Client: The site on L-2-amino-thiazoline-4-carboxylic acid hydrolase is mostly helical and rich in leucine, with a few charged side chains among the hydrocarbon. How does a binder cover so much oily surface while accommodating those charges?

Consultant: We can examine that through mutants of a 63-residue minibinder, each compared with the baseline, the best design so far. All structures and outcomes here are computed predictions, and none is a measurement.

Client: The target sequence is: MLATRTLEQVDGASLRWLSDEIDLFLESLEPQARRLRRLADLGQLPSAGNRLMVELAIYTAAAYRALLEAGLSRASAQSVVADIGWDVYALLLRLNSLPLRLITRDPGRRLRGTIGLLLRFPFNAPGAPGYTIEARREGDDMITHFTHCPPQTFIRTLVAETGDRGDLDAFYESWCQYDWPGADIIANDGHRGHYERRQTLSRGDPVCDMCWKAQAKSNGT

The starting binder is: MRRRSRRRDLALVAFRDPMLRYIDELFPFWVAFFLDSDDDDDSERVLRRLRRFKRRFKRFLRF

What does the binder mutation p.Phe15Gly do?

Consultant: Phe15, on the binder's first helix, lies against the target's Leu56, Tyr59, Thr60, Ile84 and Val88. Replacing it brings a large predicted loss. Glycine only grazes Tyr59, and the binder shifts, losing nearby contacts that new polar ones do not offset. The ring probably anchors this end, and glycine may also loosen the helix.

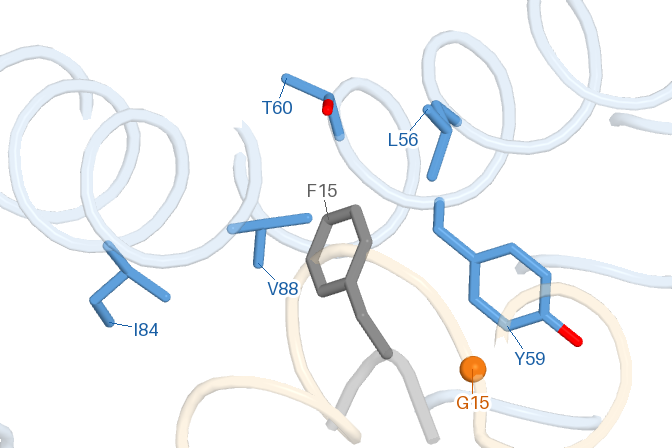
The mutation p.Phe15Gly by target Leu56, Tyr59, Thr60, Ile84 and Val88, with the old side chain gray, the new one orange and target residues blue. Dashes in these pictures mark polar contacts in a single prediction; a bond that most other predictions lack is treated as absent in the text.

Client: What about p.Asp38Ala?

Consultant: Asp38 sits in a binder loop, without lasting target contact. The predicted effect is positive, and this mutant becomes the baseline. Alanine makes no steady contact either, but binder Trp30 gains a hydrogen bond to the backbone of target Leu95 and meets Leu98, while binder Phe33 reaches target Pro99. Trimming an acidic loop may let the neighboring helix settle differently, though that link is indirect.

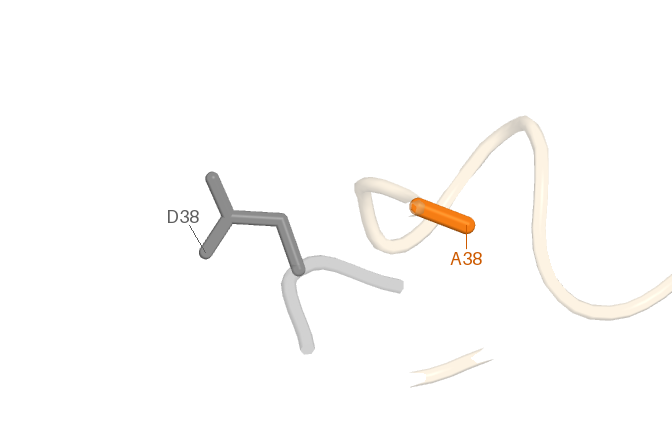
The site of p.Asp38Ala, with the old binder laid onto the new pose and no target residue near enough to draw.

Client: And p.Phe33Gln?

Consultant: Late in the first helix, binder Phe33 covers the target's Pro99, Leu100, Ile103 and Leu117. This is a predicted loss. Glutamine reaches the same residues, so the difference is probably chemical: a polar amide makes a poorer cover for hydrocarbon than an aromatic ring.

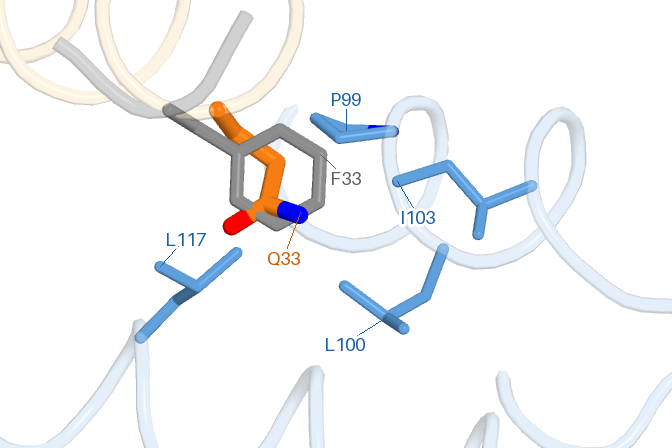
The mutation p.Phe33Gln beside target Pro99, Leu100, Ile103 and Leu117.

Client: How does p.Ala14Arg fare?

Consultant: Binder Ala14, in the first helix, just brushes the target's Leu26, Leu29 and Tyr59. The predicted effect is strongly negative. Arginine presses against both leucines, while binder Ala11 and Val13 lose contacts. Its charged tip is probably costly in these nonpolar surroundings.

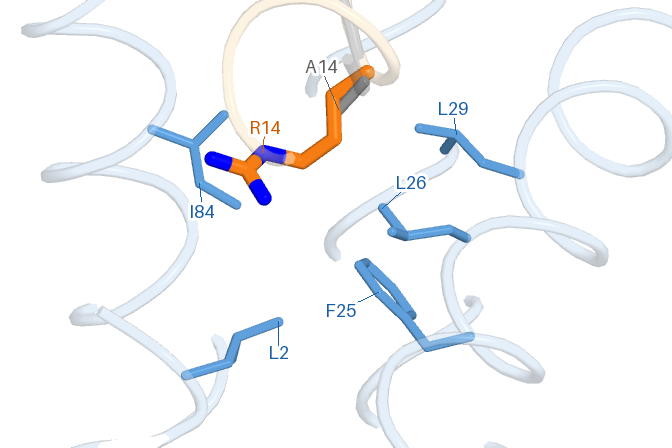
The mutation p.Ala14Arg among target Leu2, Phe25, Leu26, Leu29 and Ile84.

Client: Suppose p.Tyr22Arg comes together with p.Glu25Asp.

Consultant: Both sit midway along the first helix. Binder Tyr22 touches the target's Leu92, Phe121 and Pro122 and hydrogen-bonds to Asn96; binder Glu25 rests on target Ala48, Leu52 and Phe121. The pair gives a large predicted loss, and the binder can no longer be placed reliably. Swapping a ring for a charge and shortening its neighbor could each disrupt packing, so neither can take the blame alone.

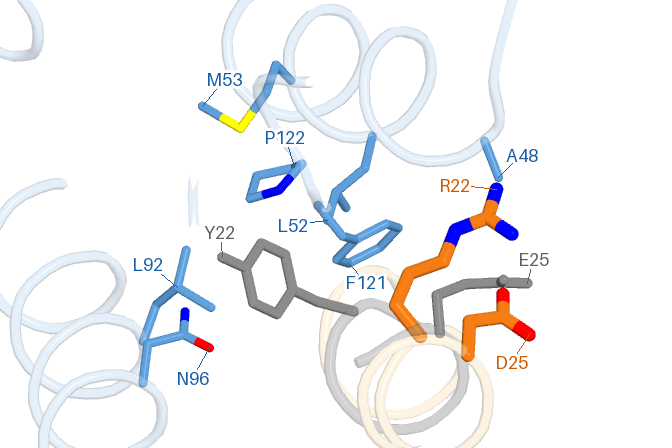
The mutations p.Tyr22Arg and p.Glu25Asp with target Ala48, Leu52, Met53, Leu92, Asn96, Phe121 and Pro122.

Client: What happens with p.Leu26Asn plus p.Phe33Val?

Consultant: Binder Leu26, also in the first helix, contacts target Leu95 and Phe121, while binder Phe33 covers the patch around target Pro99 and Leu117. Here the predicted effect is sharply negative, and the binder's position is too uncertain to read contacts. Adding polarity at one nonpolar site while shrinking the other plausibly undermines the interface, but their shares are unknown.

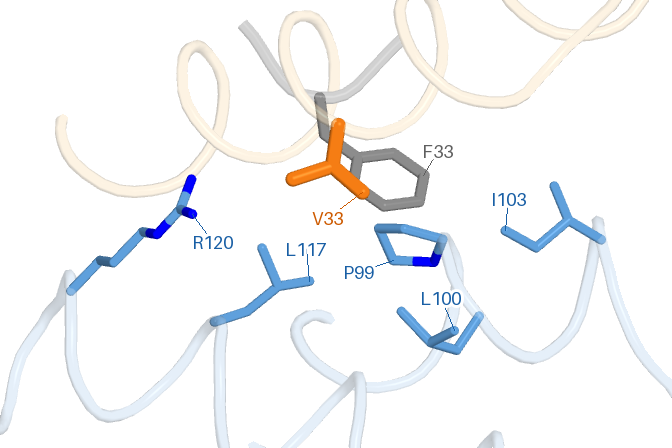
The p.Phe33Val site of this mutant, with target Pro99, Leu100, Ile103, Leu117 and Arg120.

Client: And p.Arg6Gln with p.Arg8Lys?

Consultant: Near the start of the first helix, binder Arg6 leans on target Thr4, and binder Arg8 skims target Asp87. The prediction is essentially unchanged, so the baseline stays. Glutamine grazes target Met1, and lysine skims Asp87 as arginine did. These peripheral contacts seem to matter little.

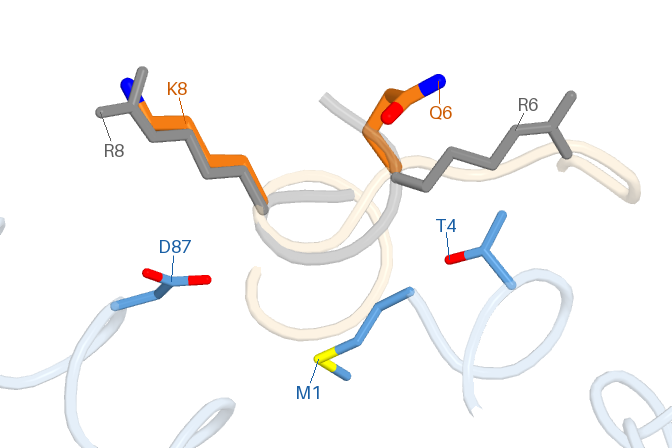
The mutations p.Arg6Gln and p.Arg8Lys near target Met1, Thr4 and Asp87.

Client: What of p.Arg7Asn, between them?

Consultant: Binder Arg7 forms salt bridges with the target's Asp83 and Asp87. The predicted effect is neutral, and the baseline is kept. Asparagine loses both bridges and hardly reaches Asp87. Charge pairs at an interface edge compete with water, which may explain why these are dispensable.

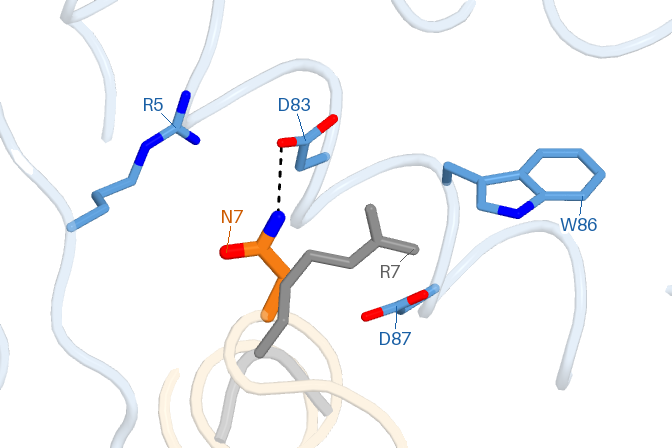
The mutation p.Arg7Asn near target Arg5, Asp83, Trp86 and Asp87.

Client: How about p.Ala14Ile with p.Val46Ile?

Consultant: Binder Ala14 has only its light touch on target Leu26, Leu29 and Tyr59, and Val46, on the second helix, has no stable target contact in this baseline. Together they yield a predicted gain, and both are carried forward. Ile14 nestles against target Phe25, Leu29 and Ile84, while Ile46 remains out of steady contact. Filling that space with uncharged bulk is a likely reason, consistent with the arginine result, though neither mutation is tested alone.

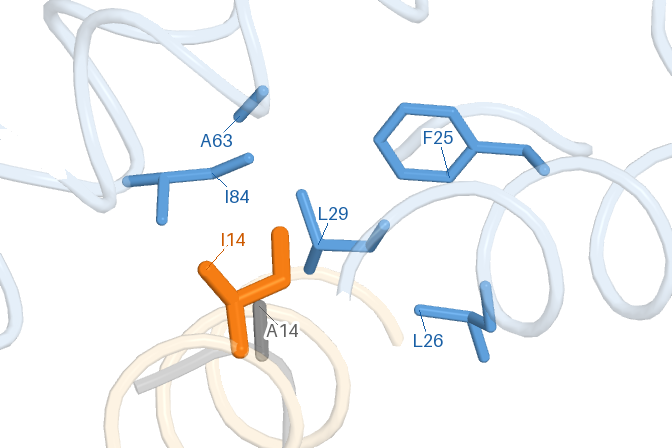
The p.Ala14Ile site of this mutant, among target Phe25, Leu26, Leu29, Ala63 and Ile84.

Client: What does p.Glu25Leu do?

Consultant: Binder Glu25 lies across the target's Ala48, Leu52 and Phe121. The result is a predicted loss. Leucine keeps the same partners, so the contacts do not explain it. Perhaps glutamate can lay its carbon stem on the target while keeping its charge in water, a reach that aspartate also lacks.

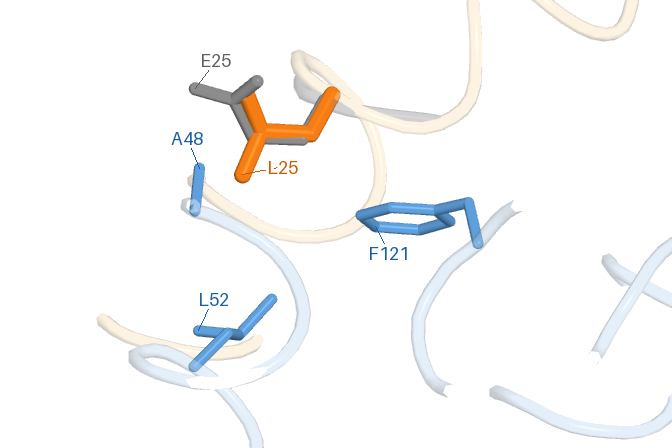
The mutation p.Glu25Leu against target Ala48, Leu52 and Phe121.

Client: And p.Leu61Tyr?

Consultant: Toward the end of the second helix, binder Leu61 makes glancing contact with target Leu91. The predicted effect is negative. Tyrosine finds no steady partner on the target, and binder Ile14 loses target Phe25. The larger ring might disturb how the binder's helices sit together, but that is tentative.

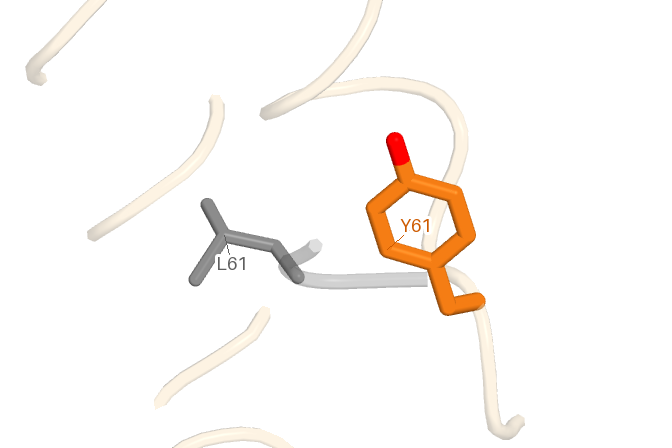
The site of p.Leu61Tyr, with the old binder laid onto the new pose and no target residue within drawing range.

Client: Where does p.Phe34Val lead?

Consultant: Binder Phe34, near the end of the first helix, rests on target Pro99 and Leu102. This mutation brings a predicted gain and joins the baseline. Valine only brushes Pro99, but binder Ile46 now meets target Leu102, binder Phe33 reaches target Gly113, and binder Leu26 reaches target Asn96. A smaller side chain may let its neighbors sit closer.

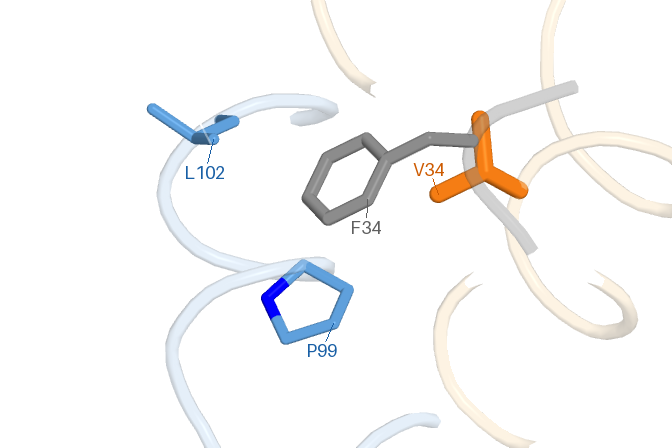
The mutation p.Phe34Val beside target Pro99 and Leu102.

Client: What about p.Ala11Gly?

Consultant: Binder Ala11, in the first helix, lightly touches target Ile84, Asp87 and Val88. There is no clear predicted change, so alanine stays. Glycine still skims Ile84 and Val88, suggesting that the methyl group adds little.

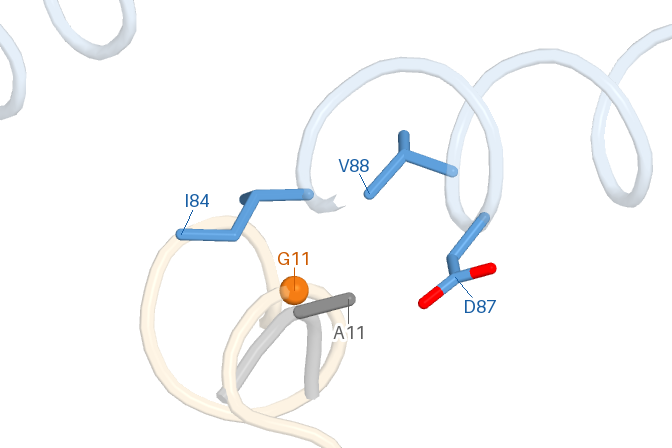
The mutation p.Ala11Gly near target Ile84, Asp87 and Val88.

Client: And p.Ala11Gly combined with p.Asp36Glu?

Consultant: Ala11 has those same faint contacts, and binder Asp36, at the helix's far end, has no regular target partner. The predicted effect is again neutral, and neither is kept. Gly11 behaves as before, while the longer Glu36 forms a salt bridge with target Arg120. That pair is probably too exposed to contribute much.

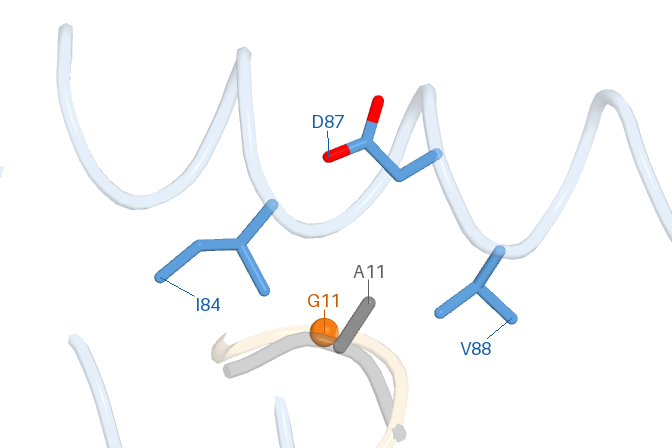
The p.Ala11Gly site of the mutant carrying p.Asp36Glu, with target Ile84, Asp87 and Val88.

Client: What if p.Ala11Gly accompanies p.Ser37Phe?

Consultant: Beyond Ala11's light contacts, this concerns binder Ser37, which ends the first helix and grazes target Ile103. The mutant is predicted to be level with the baseline, which stands. Gly11 is as before, and Phe37 only grazes Ile103 too, although binder Ala38 now rests on it. The added ring apparently finds little surface to cover.

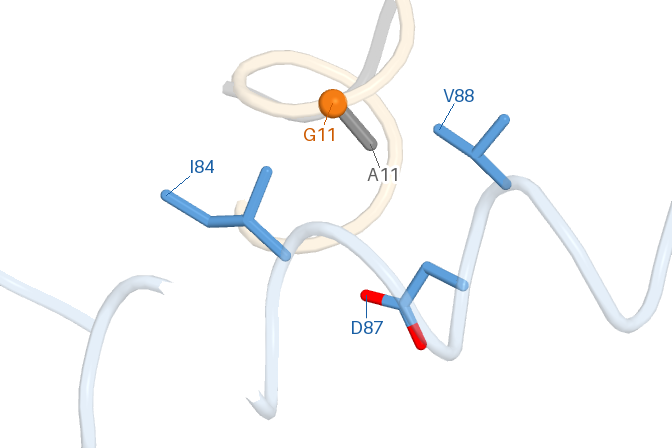
The p.Ala11Gly site of the mutant carrying p.Ser37Phe, with target Ile84, Asp87 and Val88.

Client: How does p.Phe29Val turn out?

Consultant: Binder Phe29, in the first helix, lies on target Arg120 and Phe121. Neither a gain nor a loss is predicted, so phenylalanine remains. Valine keeps both partners and adds target Leu117, while other contacts rearrange. A smaller nonpolar group seems sufficient here.

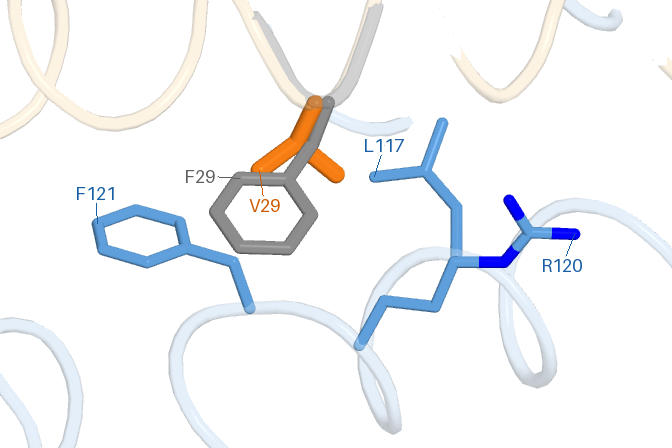
The mutation p.Phe29Val beside target Leu117, Arg120 and Phe121.

Client: Which design is best overall?

Consultant: The one carrying p.Ala14Ile, p.Phe34Val, p.Asp38Ala and p.Val46Ile, a large predicted gain over the start, with a confidently modelled interface.

Its sequence is: MRRRSRRRDLALVIFRDPMLRYIDELFPFWVAFVLDSADDDDSERILRRLRRFKRRFKRFLRF

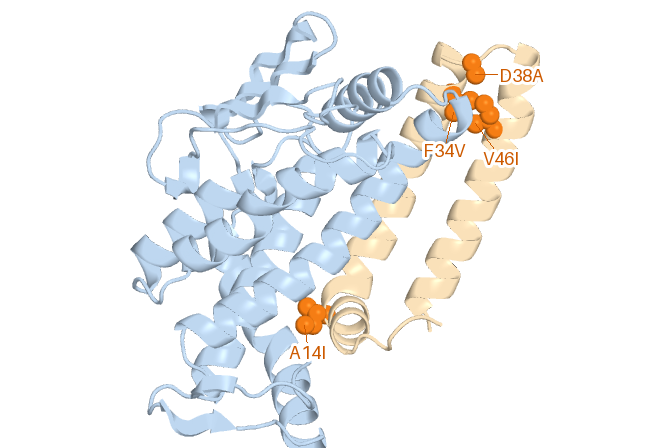
The whole final complex, with the target pale blue, the binder pale orange and side chains that differ from the start as orange spheres.

Client: So what does this target want from a binder?

Consultant: The predictions favor a long helix with a largely nonpolar face. Binder Phe15 supplies a ring against target Leu56, Tyr59, Ile84 and Val88, and binder Phe33 another around target Pro99 and Leu117. Binder position 14 appears to suit branched hydrocarbon. In the middle, binder Tyr22 and Leu26 pack around target Leu95 and Phe121, with Tyr22 hydrogen-bonding to Asn96, though each is changed only alongside another mutation. Binder Trp30 and the second helix cover the target from Leu95 to Leu102.

More hydrophobic bulk is not always favored: among the binder positions, 25 prefers glutamate to leucine, 34 valine to phenylalanine, and 61 leucine to tyrosine, while loop position 38 prefers alanine to aspartate. The predictions argue against glycine at 15, arginine at 14 and glutamine at 33, and give little reason to pursue salt bridges at the rim.